Interviewer: The target is peptide deformylase from an unclassified Candidatus Omnitrophota bacterium.

Target sequence: MTELKILTFPTVILRKKASIVEGVSEEIRCLIADMAAVMYLNKGVGLAATQVGILKKVAVIDVGDGLVKLINPVIVKKEGLEIEEEGCLSVPDVHVKVKRAKRVTVSFLSDDWATQEVTAGGLFARAIQHELDHLSGRLILDYLNPLRKALLYLDVANMRYSSKGSKFSS

Starting minibinder: QPPRTIVEVRITKEETFVVVRQGRYLLSIMIDRETNQFVVGRRPLSASPEERRRIDRERLRAQIEAARRAQ

Here is the predicted structure of the unmutated complex.
Amino acid sequence: MTELKILTFPTVILRKKASIVEGVSEEIRCLIADMAAVMYLNKGVGLAATQVGILKKVAVIDVGDGLVKLINPVIVKKEGLEIEEEGCLSVPDVHVKVKRAKRVTVSFLSDDWATQEVTAGGLFARAIQHELDHLSGRLILDYLNPLRKALLYLDVANMRYSSKGSKFSS
Amino acid sequence: QPPRTIVEVRITKEETFVVVRQGRYLLSIMIDRETNQFVVGRRPLSASPEERRRIDRERLRAQIEAARRAQ
């Protein structure tokens, strides 16, 4: 089993769009299993393939009700609006209030290549929208106004200038 | 961290440029609003801060344009 690493902002791969998966394969099943393991190890509720450097439309989600494996997911319906804070494994130590649809209907393939369609609410609906943003090269940072975004980007860059023993010292 | 003071904000359709003062330094960032690519700069305060910020803006714009062409 290959160890996957979660890529963090500002890694450029996080801004690239994922490609359609064209057929079921053992490679995709292994990717899904590895992604789920990395997600659980890092106590996340979701992970997109782009976050581990793989530009395929694959995501895994578990909001407490078991692992959901999504291949080529597409949101086909959105209903309502809700604002909640989100974190992201690829943007550590940052929380952003993000407006999302309250309910979504998502069409996707399972890892046995069966078509699925699910209507989700709550945390599951939010997680679906979050992971699909990743597959389109979007981050939660994109929901900040331009000034707040720039200030946050500067904070990230400033951390990289800090010495090893004195994080955020300047 | 020292508290930071926003010194300059320029937001256009194409770019976001922000300068902050933090301690004895000016920190600057330019973000390409279409690609989300960005570049940063850091330098000590100077006796001519407005001219310095203009030079920094022009330098960062050139860097981000070069990065755009390399992609």

Designer: Every structure and outcome here is a computer prediction, with nothing measured in a lab.

Interviewer: The first mutant changes the binder's Q to N at position 22 and N to I at 36. Q22 grazes target N158, while N36 rests against target R15 and hydrogen-bonds to K149.

Designer: Predicted binding is sharply reduced, with no reliable pose. Isoleucine's side chain cannot hydrogen-bond to K149, a plausible cause, though neither mutation is isolated.

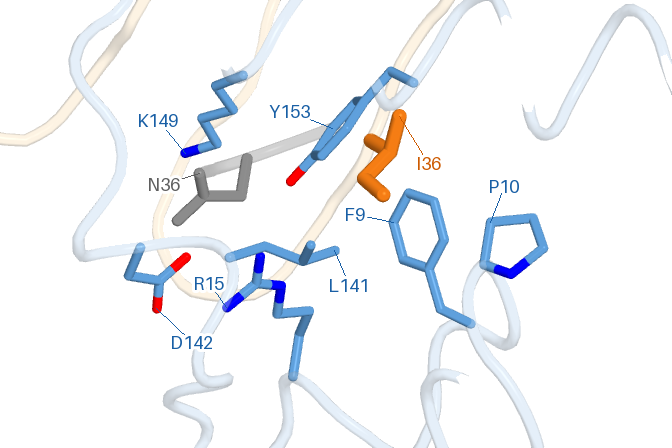
N to I at position 36, overlaid on the reference pose near target R15 and K149, with the old side chain gray, the new orange and target residues blue. Throughout, dashed lines are the polar contacts of just the one model drawn; the text counts only contacts that most of the models share.

Interviewer: What about R to M at 4, Q to N at 22, L to M at 27 and I to A at 29? R4 contacts target L151 and salt-bridges D155, Q22 and L27 skim the target, and I29 covers its A150, Y153 and L154.

Designer: Predicted binding is unchanged. N22 hydrogen-bonds to target N158, A29 keeps only L154, and both methionines lie along the helix carrying those residues. Gains may offset losses. We keep the starting design as the reference.

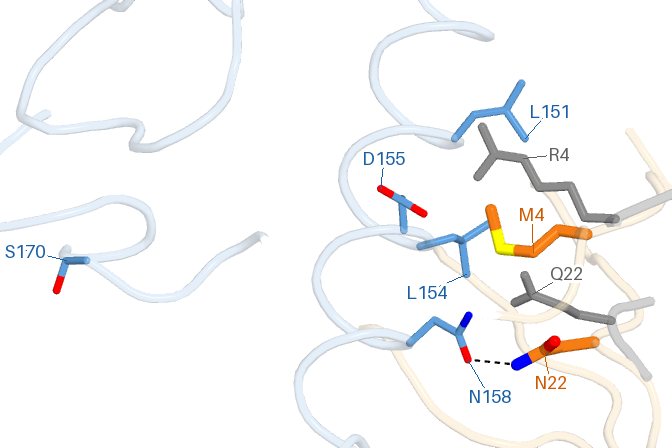
R to M at 4 and Q to N at 22, near target L154, D155 and N158.

Interviewer: And Q to R at 22, beside target N158, with N to Q at 36, the partner of target K149?

Designer: The pair is predicted to be neutral. R22 forms a salt bridge with target D155, to no evident benefit. Glutamine retains the amide and both of N36's contacts.

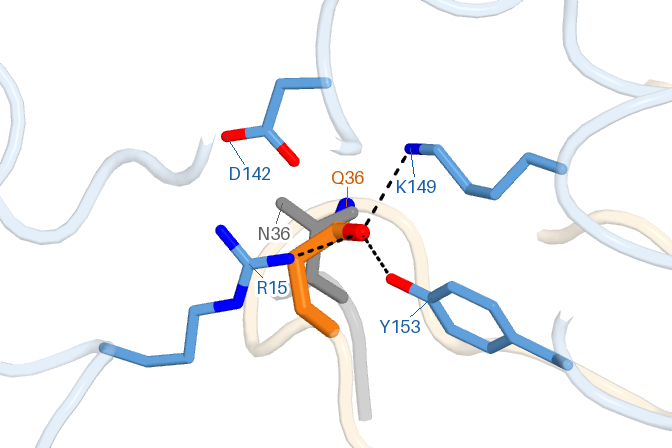
N to Q at 36, near target R15 and K149.

Interviewer: Next come L to Y at 27 and R to Y at 43. L27 brushes target L154 and N158; R43 has no stable contact.

Designer: They are predicted to be harmless. Y27 leans on target N158 and Y43 stays unengaged, so the rings apparently add little.

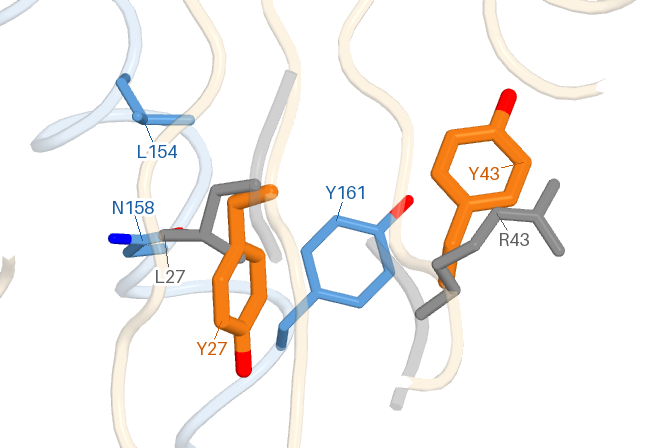
L to Y at 27 and R to Y at 43, with target L154, N158 and Y161.

Interviewer: How about P to K at 2, which has no lasting contact, and I to G at 11, which sits against target P146?

Designer: That mutant ranks far lower and cannot be placed confidently. Glycine removes a hydrophobic contact and may loosen the binder's first strand, although K2 could contribute.

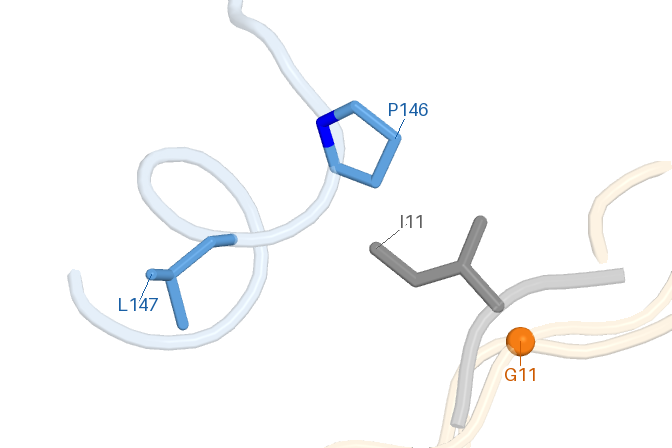
I to G at 11, beside target P146 and L147.

Interviewer: Take Q to D at 1, Q to L at 22, I to L at 31 and R to A at 42. Q1 is free and Q22 nearly so; I31 meets target K149, A150 and Y153, and R42 meets Y161.

Designer: Together they are predicted to be strongly deleterious. With no dependable pose, contacts cannot explain why.

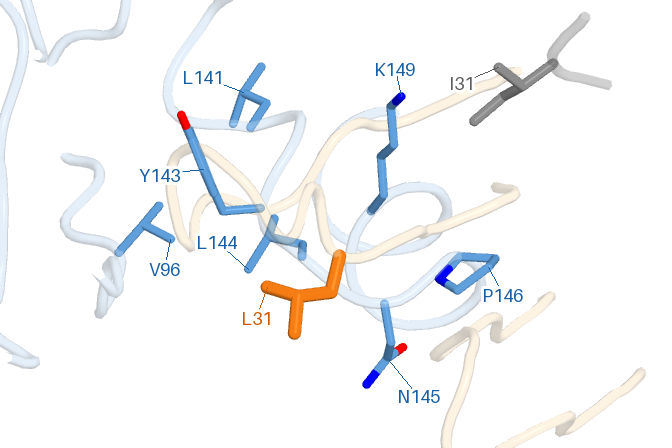
I to L at 31, overlaid on the reference pose near target P146 and K149.

Interviewer: Now R to K at 4, I to V at 11, I to Q at 31 and R to E at 33. R4 pairs with target D155, I11 and marginally R33 touch P146, and I31 lies against A150 and Y153.

Designer: It underperforms badly in silico, without a convincing pose. Polar glutamine may suit that hydrophobic patch poorly, but any of the four could be responsible.

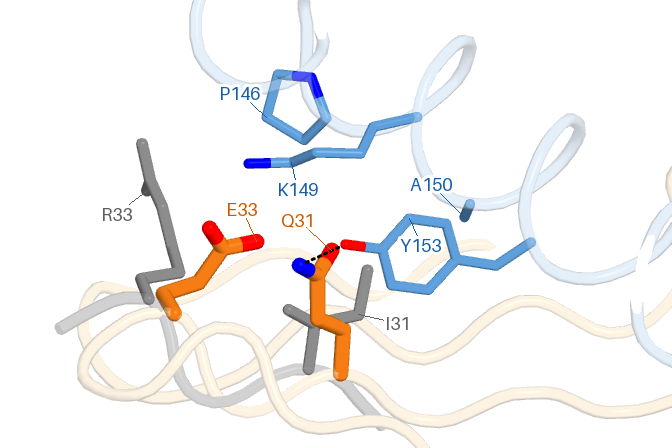
I to Q at 31 and R to E at 33, near target P146, A150 and Y153.

Interviewer: What of V to I at 18, Q to Y at 22, R to G at 33 and N to W at 36? V18 contacts target L147 and A150, Q22 and R33 are peripheral, and N36 bonds to K149.

Designer: Predicted binding is greatly reduced, and the pose is uncertain. Three side chains grow, so crowding is one possibility.

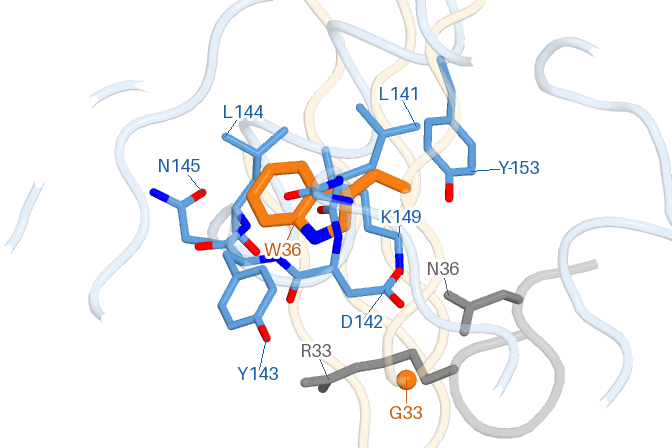
N to W at 36 and R to G at 33, overlaid on the reference pose near target D142 and K149.

Interviewer: And N to H at 36 alone, against target R15 and K149?

Designer: It ranks level with the reference. Histidine preserves both contacts, probably because a ring nitrogen can accept lysine's hydrogen bond.

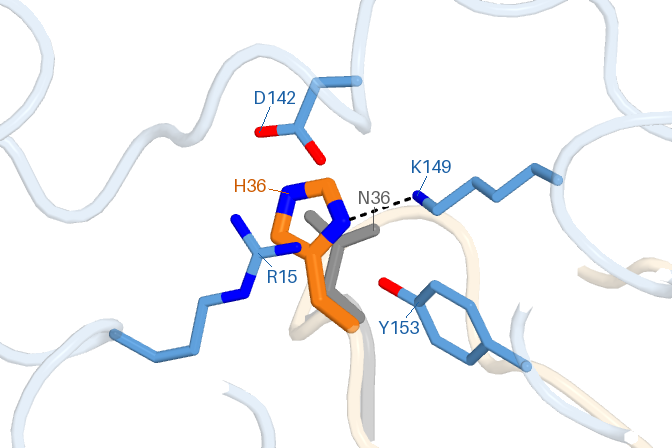
N to H at 36, near target R15 and K149.

Interviewer: What about just R to A at 42, taking the arginine off target Y161?

Designer: That is predicted to be neutral. The binder shifts and A42 meets target F168, so the arginine seems dispensable here.

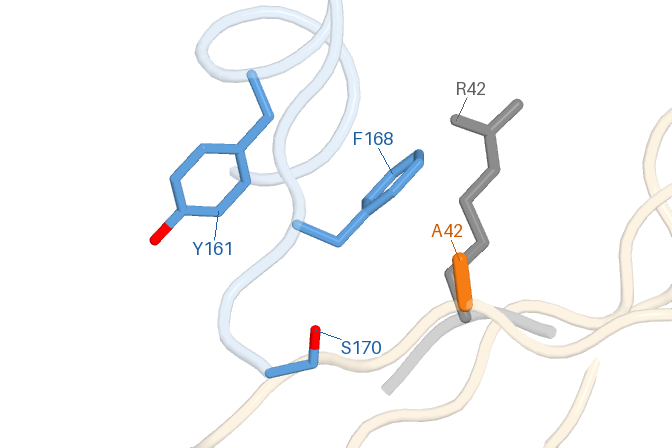
R to A at 42, with target Y161 and F168.

Interviewer: Then there is V to Y at 40, on the fourth strand, where valine touches target A157.

Designer: Predicted binding is improved, and this becomes the reference. Y40 spans target A157, N158 and Y161 and hydrogen-bonds to N158, while binder L27 settles against target L154. The larger ring likely covers helix surface that valine cannot reach.

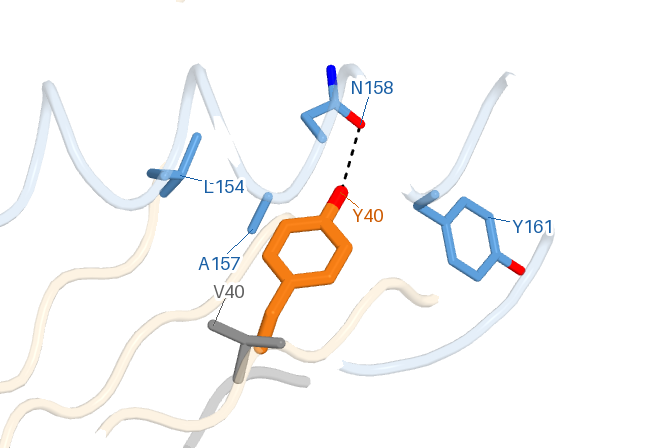
V to Y at 40, beside target A157, N158 and Y161.

Interviewer: On that background, what about I to L at 31, next to target K149, A150 and Y153, plus N to H at 36, by R15 and K149?

Designer: It outperforms the reference in silico, so both carry forward. H36 retains its contacts, L31 keeps K149 and Y153, and target A150 meets binder T16 instead of V18. Histidine alone was neutral earlier, hinting at repacking around leucine, but L31 is never isolated.

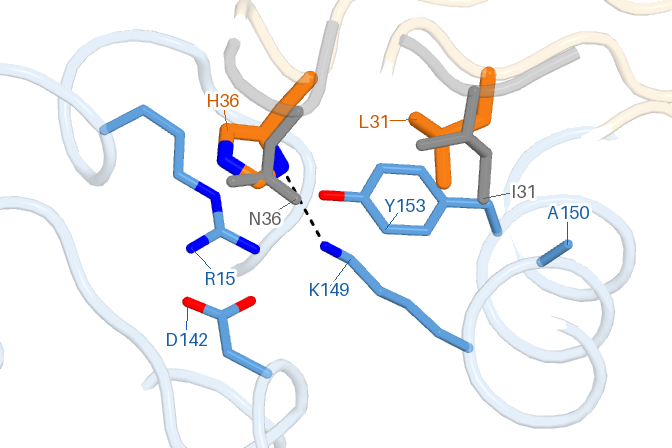
N to H at 36 and I to L at 31, near target R15, K149 and Y153.

Interviewer: Consider Q to M at 22, R to F at 33, Y to M at 40 and R to H at 42. Q22 and Y40 now both hydrogen-bond to target N158, while R33 contacts P146 and R42 contacts Y161.

Designer: The set is predicted to be very harmful. Both bonds to N158 disappear, F33 leaves P146, M40 misses Y161 and H42 hardly reaches it. Losing tyrosine probably matters, given its earlier benefit, though the others may too.

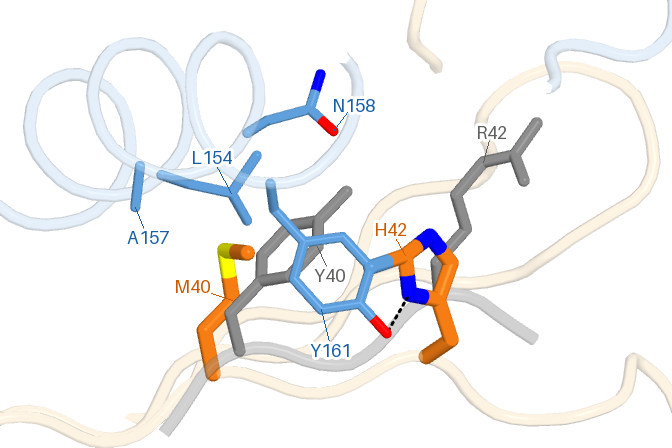
Y to M at 40 and R to H at 42, near target N158 and Y161.

Interviewer: And V to F at 18 by itself, where valine faces target L147?

Designer: It ranks much lower, with no trustworthy pose. The space between the binder's second strand and the target helix is probably too tight for a ring.

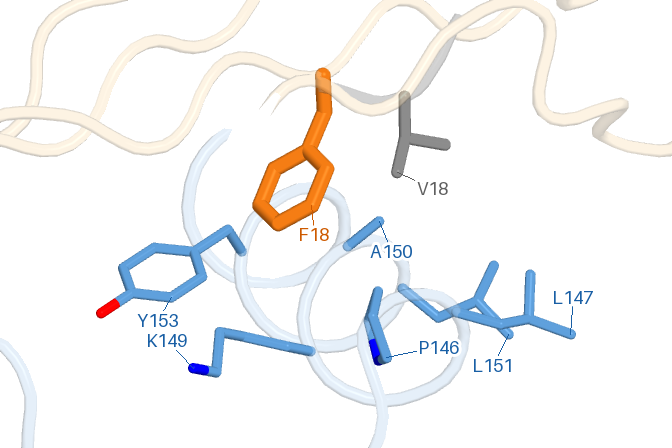
V to F at 18, near target L147, A150 and L151.

Interviewer: How do R to K at 4, I to L at 6, L to M at 31 and F to R at 38 fare? Their respective target partners include D155, L147, K149 and Y153, and P10 and Y153.

Designer: Predicted binding is drastically reduced, and no clear pose emerges. Swapping an aromatic contact for a charge at 38 is suspect, but unproven.

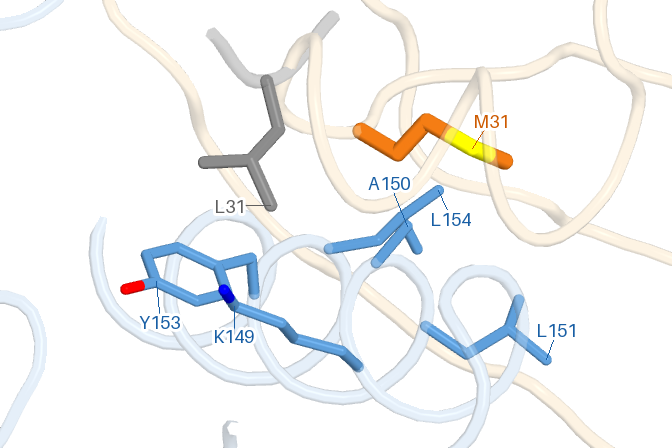
L to M at 31, overlaid on the reference pose near target K149, A150 and Y153.

Interviewer: What about V to A at 18, R to I at 52, E to A at 58 and R to L at 59? V18 touches target L147; the others, in the binder's helix, have no steady target contact.

Designer: The combination is predicted to be beneficial and becomes the reference. A18 only grazes target L147 and L151, while binder Y40 gains L154 and I6 loses L147. A smaller residue may let the sheet settle differently, but the helix mutations could also be responsible.

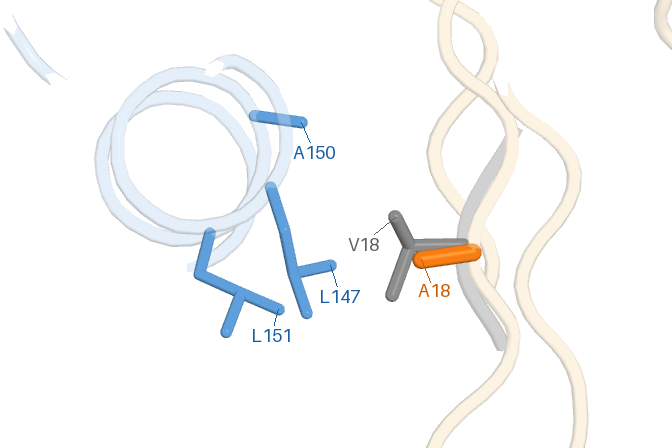
V to A at 18, near target L147, A150 and L151.

Interviewer: Which design is best overall?

Designer: That last mutant, which ranks far higher than the start and has a confidently predicted interface: QPPRTIVEVRITKEETFAVVRQGRYLLSIMLDRETHQFVYGRRPLSASPEEIRRIDRALLRAQIEAARRAQ

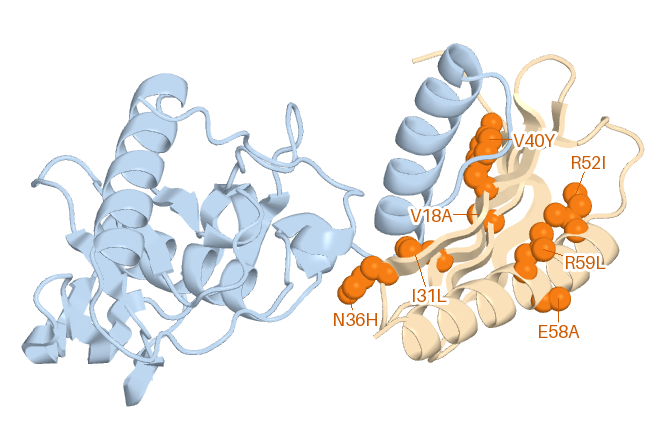
The final complex, with the target pale blue, the binder pale orange and side chains differing from the start as orange spheres.

Interviewer: So what does this target want?

Designer: The predictions favor a largely hydrophobic sheet against the target's helical surface from P146 to Y161. Binder V9, I11, V20, L27, I29 and L31 supply aliphatic contacts, F38 meets target P10 and Y153, and R4 pairs with D155. The clearest single gain is tyrosine at 40, combining broad packing with a hydrogen bond to target N158.

They also favor a small side chain at 18 and a hydrogen-bond acceptor at 36 for target K149: asparagine, glutamine or histidine. Avoid phenylalanine at 18. On weaker evidence from combined mutations, avoid glycine at 11, glutamine at 31, isoleucine or tryptophan at 36 and arginine at 38.